# Side-chain recognition at the PRELI/MSF1 domain of SEC14-like protein 5

The target is the PRELI/MSF1 domain of human SEC14-like protein 5. Its binding site is formed by strands, helices and loops, and is lined with aliphatic and aromatic side chains interspersed with polar and charged groups. The binder is a 66-residue minibinder with three helices.

Target sequence: VQRYQSPVRVYKYPFELVMAAYEKRFPTCPQIPVFLGSEVLRESRSPDGAVHVVERSCRLRVDAPRLLRKIAGVEHVVFVQTNILNWKERTLLIEAHNETFANRVVVNEHCSYTVHPENEDWTCFEQSASLDIRSFFGFENALEKIAMKQYTANVKRGKEVIEHYLNELISQGT

Starting binder sequence: SKYYETVMRVLKTFSENFDNDEVLDKLVKEVEDDEDLSDDEKEPIGLVIFPLFYGRAVSLRSMLLQ

Co-folded model of the target and the binder:
């Protein structure tokens, strides 16, 4: 099993603005071409309206040659992502895991957005993940390390997505 | 063995070039076209290659978190 933990990233914007920008990626996001779209599976709100929970299925394109997709029996990857937004505590907790190919590859992801402890107008982000690859003829550890190398390299690109929407919101005077 | 050597070469190439579709497409084609590998050897190699592409899709999905 390979594990990843990000350093804390600080966005110099209030929590509410970061959340408005975050939500623009659903149901689809052109900035993430492999993301084919999402569907809400469950949605609930607390009685006082402070806590909003949304569980989504997210479909991803796998850009492997068709023959390999057929051999593996996988055409698309589905992740289930649960967003727990608390407007009173000013937190967003995200939990995600794969459904597709889960007998061979197990991914679990956790993220948080919170208010910066020293500046209430700033927002902190953290991300962690675990990757467990199973039953690949003794190559499991090598495959895990390569996949984690890819994961680590691409994590920073998520900053580009949220900043795109933040800049969009700011330029519109919102 | 030819099988093990092929898998190790694939893993190294993918690790060094995971964002380069041209290199990766060529890599898959070279395995498909390898006359020294039987079809029975190519199928298990394909099974080892596939999770590399799966992992790439997963890594790009992580952008939905931030």
């Amino acid at each position: 099993v390979q594990r990843y933990q990000s350093p804390v990233r600080v966005y110099k914007y209030p929590f509410e603005l970061v959340m408005a920008a975050y939500e623009k990626r659903f149901p689809t996001c052109p900035q993430i071409p492999v993301f084919l779209g999402s569907e809400v599976l469950r949605e609930s709100r607390s009685p006082d309206g402070a806590v909003h929970v949304v569980e989504r299925s997210c479909r991803l394109r796998v850009d492997a040659p068709r023959l390999l997709r057929k051999i593996a029996g996988v055409e698309h990857v589905v992740f289930v992502q649960t967003n727990i937004l608390n407007w009173k505590e000013r937190t967003l907790l995200i939990e995600a895991h794969n459904e597709t190919f889960a007998n061979r590859v197990v991914v679990n992801e956790h993220c948080s957005y919170t208010v910066h402890p020293e500046n209430e107008d700033w927002t902190c982000f953290e991300q962690s993940a675990s990757l467990d690859i199973r039953s690949f003829f003794g190559f499991e550890n090598a495959l895990e390390k390569i996949a984690m190398k890819q994961y680590t390299a691409n994590v920073k690109r998520g900053k580009e997505v949220i900043e795109h929407y933040l800049n969009e919101l700011i330029s519109q005077g919102t | 063995s030819k099988y093990y050597e092929t898998v190790m070469r694939v893993l190294k190439t993918f690790s060094e070039n995971f964002d380069n579709d041209e290199v990766l497409d060529k890599l898959v084609k070279e395995v498909e076209d390898d006359e020294d590998l039987s079809d029975d050897e190519k199928e298990p190699i394909g099974l080892v290659i596939f999770p590399l592409f799966y992992g790439r899709a997963v890594s790009l999905r992580s952008m939905l978190l931030q």

The structures and binding effects described here are computed, not measured, and may be mistaken.

Each trial is compared with the parent sequence, meaning the best design up to that point. Names such as F101 always denote target residues, while binder residues are identified by position. At the start, binder helix 3 supplies most of the interface, helix 1 lies against F139 and I146, and helix 2 meets P65 and L68.

## Helix 3 and its flanking contacts

Trial 1 changes L to F at position 47 and Y to W at position 54, both in helix 3. Predicted affinity falls. The parent's tyrosine sits among V77, F101 and V105 and forms hydrogen bonds with N98 and the T100 backbone. Tryptophan extends to F79 and V107 but makes neither bond, while phenylalanine at position 47 keeps F137 and trades I71 for R104. The larger rings may fit less comfortably, although either change could be responsible.

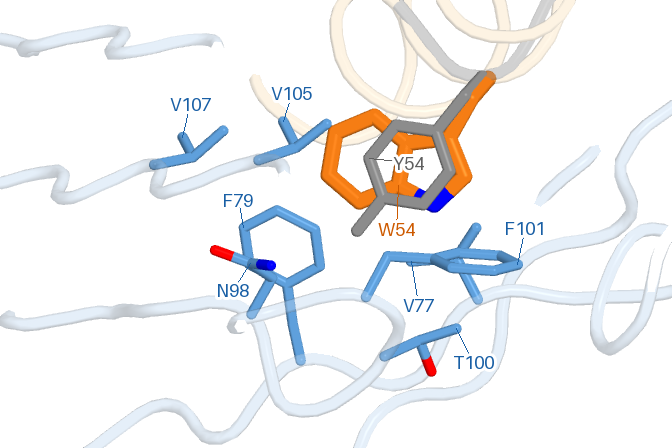
Y to W at position 54 among target V77, N98, F101 and V105, with the old side chain gray, the new one orange and target residues blue. Here and below, any dashes link polar atoms that lie close in one sampled model; the discussion ignores those that don't recur across predictions.

In trial 2, helix 3 receives E to M at position 43 and I to V at position 49, and predicted affinity is slightly lower. Methionine rests against I71, which glutamate only grazes, and valine preserves the contact with L68. Valine offers less nonpolar surface than isoleucine, but the contacts do not clearly explain the small decline.

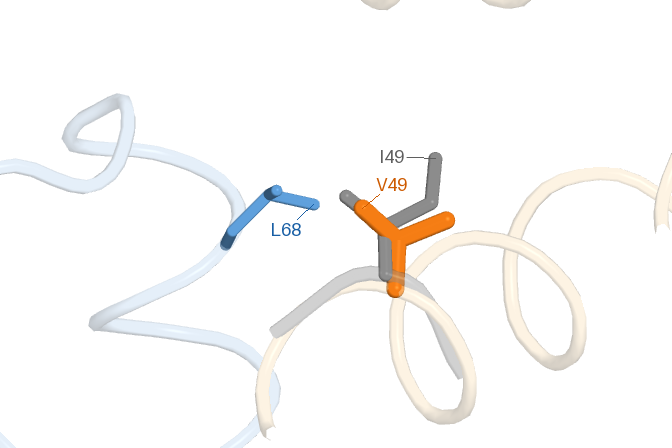
I to V at position 49 beside target L68.

Trial 3 combines S to Y at position 59 with L to E at position 65, toward the end of helix 3. Predicted affinity is lower than the parent's. Tyrosine reaches L131 and A147 but gives up serine's hydrogen bond to N154. At position 65, leucine lies against E109, C111 and Q127; glutamate gains a hydrogen bond to Q127 but brings its negative charge close to that of E109. Both charge repulsion and the lost N154 bond are plausible costs.

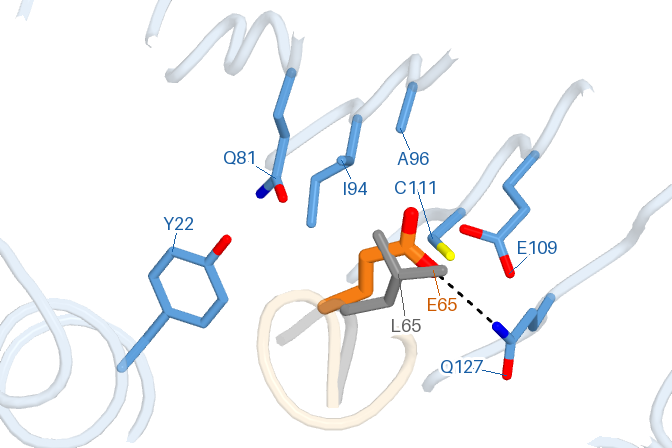
L to E at position 65 near target I94, E109, C111 and Q127.

With F to T at position 18 and F to R at position 53, in trial 4, predicted affinity falls sharply. In the loop after helix 1, threonine retains K149 and Q150 but loses A153. On helix 3, the phenylalanine at position 53 covers A64, P65 and L68, whereas arginine merely brushes D63. Uncovering that nonpolar patch is a likely penalty, though the two changes are not tested separately.

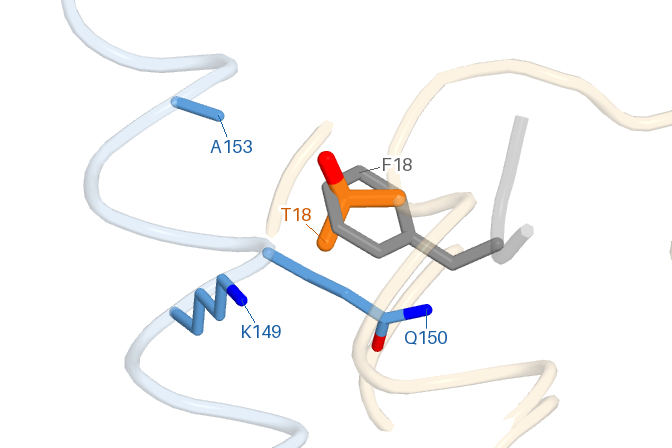
F to T at position 18 beside target K149, Q150 and A153.

Trial 5 makes the changes S to M at position 15 and Y to E at position 54. Predicted affinity is far lower. Methionine on helix 1 exchanges hydrogen bonding with K149 for nonpolar contact with F139, A142 and L143. Glutamate keeps only F101 from tyrosine's set of partners, and the binder shifts on the target. A charge is probably costly in this largely hydrophobic pocket, but the methionine may also contribute to the displacement.

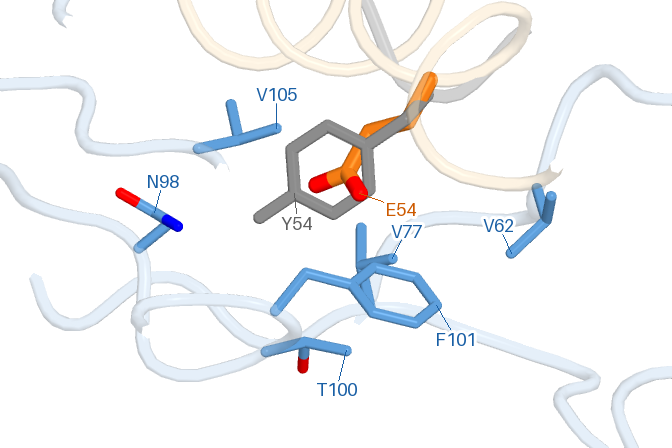
Y to E at position 54 among target V77, N98, T100, F101 and V105.

Trial 6 pairs I to L at position 49 with Y to F at position 54, and predicted affinity is essentially unchanged. Leucine meets L68 as isoleucine does. Phenylalanine stays among V77, F101 and V105 without the hydrogen bonds to N98 and T100, which suggests that the ring matters more than its hydroxyl. The starting design remains the parent sequence.

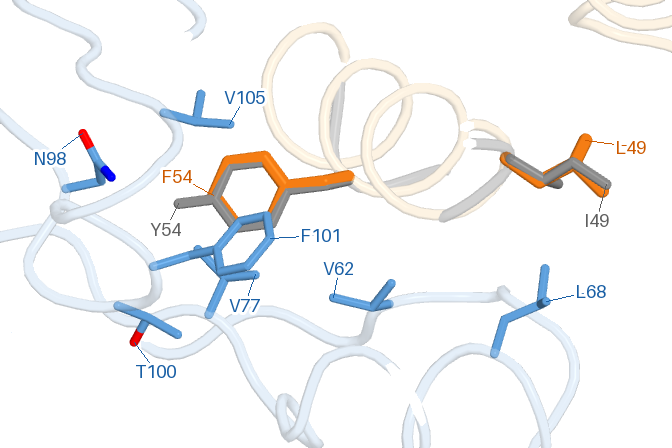
Y to F at position 54 and I to L at position 49, with target L68, V77, F101 and V105.

## Along helix 3 to the target's strands

Trial 7 changes P to I at position 51 and L to M at position 65. Predicted affinity rises, and both changes enter the parent sequence. Proline touches F136 and L143; isoleucine keeps these and adds F101 and V105. It also restores a backbone amide hydrogen within helix 3, which may steady the helix. Methionine retains leucine's partners on the strands and extends to I94 and H110. Fuller packing at either position could account for the gain.

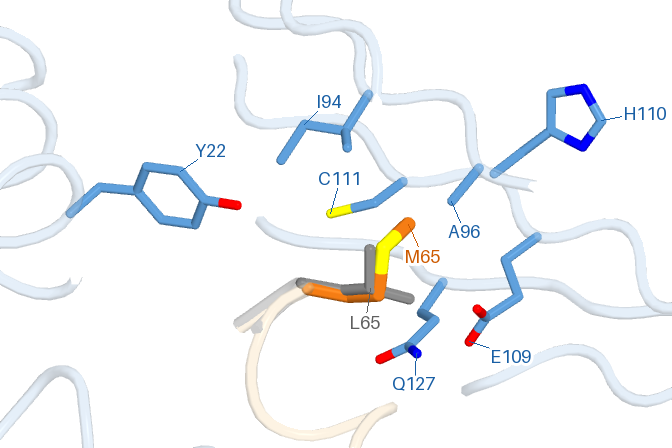
L to M at position 65 against target I94, E109, H110, C111 and Q127.

In trial 8, D to Q at position 21 accompanies L to Y at position 60, and predicted affinity is slightly higher. Aspartate on helix 2 has no persistent partner, whereas glutamine forms a hydrogen bond with the D63 backbone. Removing a negative charge near that acidic residue may also help. Tyrosine on helix 3 keeps leucine's contact with V34 and adds I32. Both changes are carried forward.

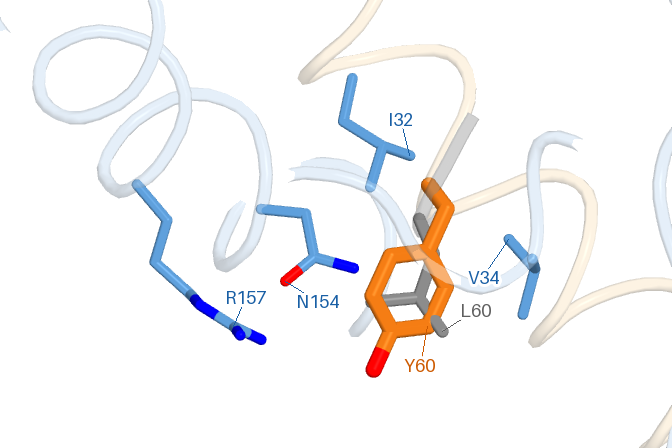
L to Y at position 60 near target I32, V34, N154 and R157.

Trial 9 introduces L to Q at position 64 and M to L at position 65. Predicted affinity holds about level, so the parent sequence stands. Glutamine keeps contact with I32 and F35 and a backbone hydrogen bond to R25, but loses the one to Y22. Leucine at position 65 withdraws from I94 and H110. The end of the helix appears to tolerate these losses, unless the two changes offset each other.

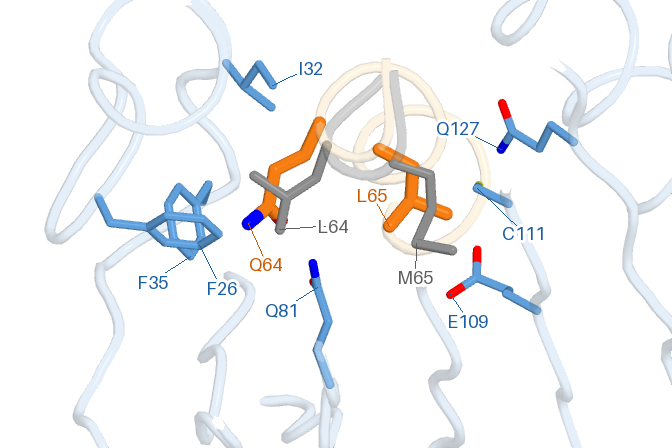
M to L at position 65 and L to Q at position 64, with target I32, F35, E109, C111 and Q127.

Trial 10 joins P to K at position 44 to the same change of M to L at position 65. Predicted affinity rises slightly, and this variant becomes the parent sequence. Lysine, early in helix 3, lies against F137 just as proline does, so its contacts offer no explanation. Leucine again gives up I94 and H110, but here its backbone forms a hydrogen bond with Y113. Methionine thus seems dispensable, which points toward position 51 as the source of the gain in trial 7 without proving it.

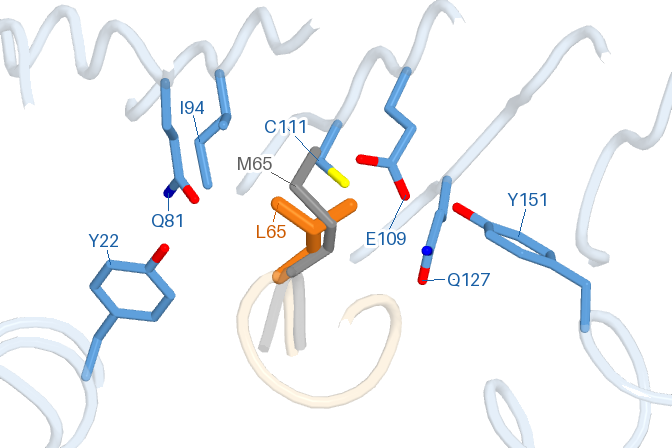
M to L at position 65 near target I94, E109, C111 and Q127.

The changes in trial 11 are V to M at position 58 and M to F at position 63, both in helix 3. Predicted affinity scarcely moves, and neither is kept. Methionine adds L131 to valine's partners F79, V107 and Y151. Phenylalanine remains beside I32, N154, G158 and V161, adding R157 and a backbone hydrogen bond to R25. The parent's side chains may already fill these spaces adequately.

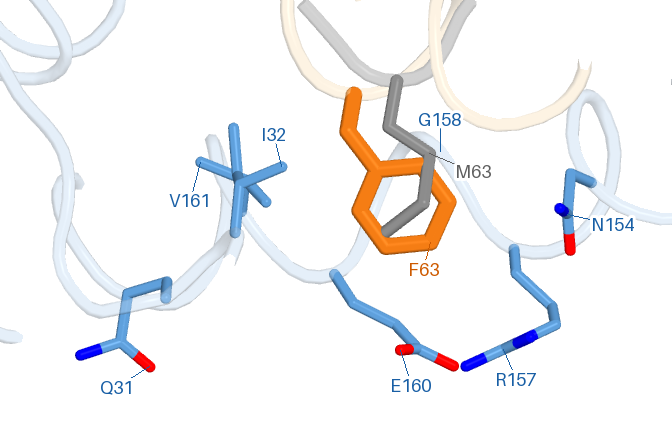
M to F at position 63 among target I32, N154, R157, G158 and V161.

## The target's aromatic loops and neighboring surfaces

Trial 12 changes L to F at position 52 and Y to L at position 54. Predicted affinity falls, leaving the parent sequence in place. Position 52 on helix 3 touches L143 and I146 with either side chain. Leucine at position 54 still meets V77, F101 and V105 but lacks tyrosine's hydrogen bonds. Because phenylalanine also lacks them in trial 6 without evident cost, loss of the flat ring is the likelier explanation, although added bulk at position 52 cannot be excluded.

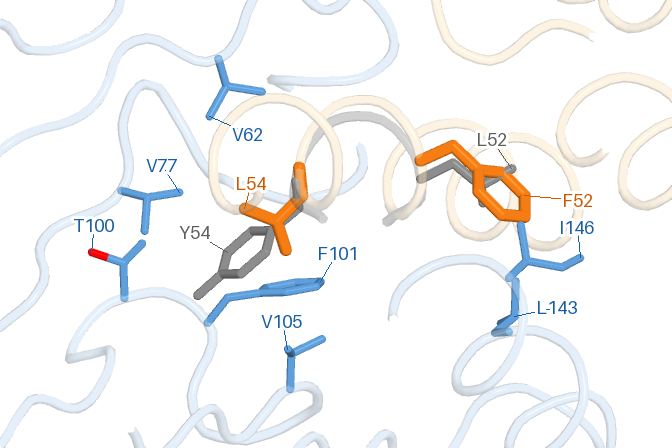
Y to L at position 54 and L to F at position 52, with target V77, F101, V105, L143 and I146.

After V to Y at position 48 and L to D at position 64, in trial 13, predicted affinity is about the same. Tyrosine on helix 3 spreads from valine's partner F137 to F136, F139 and L143. Aspartate loses leucine's contacts with F35 and C58 and the backbone bond to Y22, but forms a salt bridge with R25. That complementary charge may explain why an acidic residue is tolerated here. Neither change is carried forward.

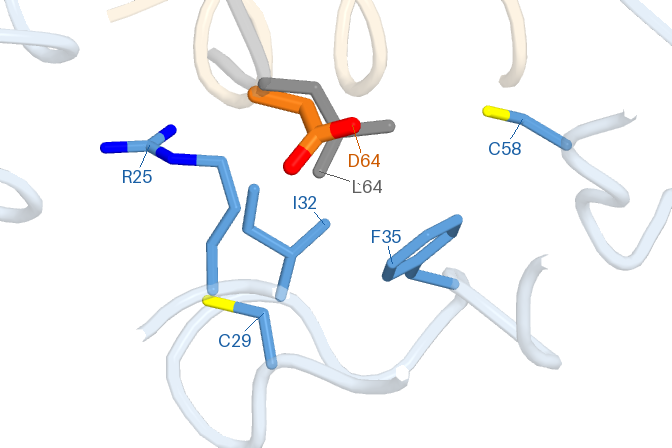
L to D at position 64 near target R25, I32, F35 and C58.

Trial 14 combines Y to W at position 3 with F to N at position 18. Predicted affinity shows no appreciable change, and the parent sequence is retained. Tryptophan on helix 1 touches F137 as well as tyrosine's partner F139, while asparagine only skims Q150, against which phenylalanine rests. Unless tryptophan masks a loss, the ring at position 18 contributes little in this parent. That makes position 53 the more probable source of the large fall in trial 4.

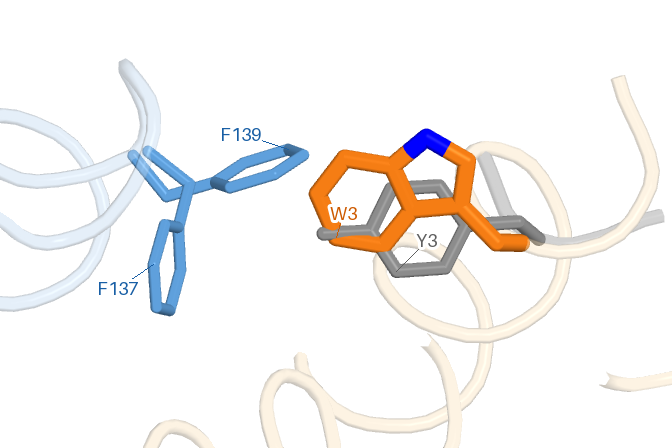
Y to W at position 3 beside target F137 and F139.

## The interface as a whole

The best design overall comes from trial 10, and its predicted affinity is far higher than that of the start. It carries D to Q at position 21, P to K at position 44, P to I at position 51 and L to Y at position 60, with leucine restored at position 65. Its interface is modelled with confidence.

Final binder sequence: SKYYETVMRVLKTFSENFDNQEVLDKLVKEVEDDEDLSDDEKEKIGLVIFILFYGRAVSYRSMLLQ

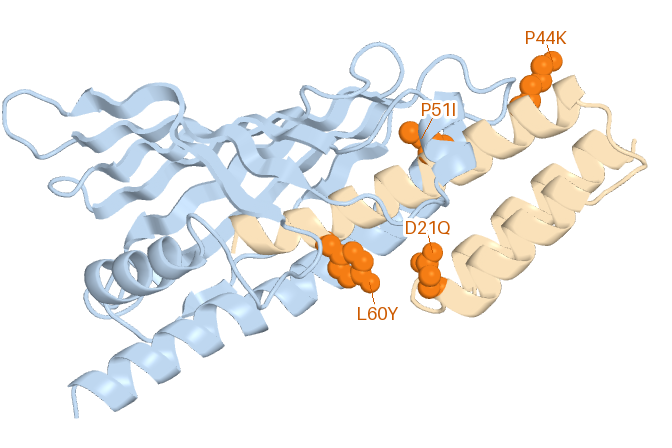
The final complex, with the target pale blue, the binder pale orange and side chains that differ from the start shown as orange spheres.

The predictions favor a binder whose third helix is free of proline and presents a broad hydrophobic surface. At its center are isoleucine at position 51, reaching F101, V105, F136 and L143; phenylalanine at position 53, over A64 and P65; and tyrosine or phenylalanine at position 54. Phenylalanine at position 50, arginine at position 61 with its salt bridge to E109, and the hydrogen-bonding glutamine at position 66 are also closely engaged, though no trial varies them.

Around this center, the favored designs have a small hydrogen-bonding residue at position 59, leucine or methionine at position 65, and glutamine at position 21 together with tyrosine at position 60. Position 64 accepts polar or acidic side chains beside R25, and extra bulk at positions 3, 48, 58 and 63 brings no evident benefit.

Because every trial pairs two changes, the warnings about single positions remain inferences. The predictions argue most strongly against charged replacements for the rings at positions 53 and 54. They also disfavor an acid at position 65 beside E109, a bulky ring at position 59, and tryptophan or leucine at position 54.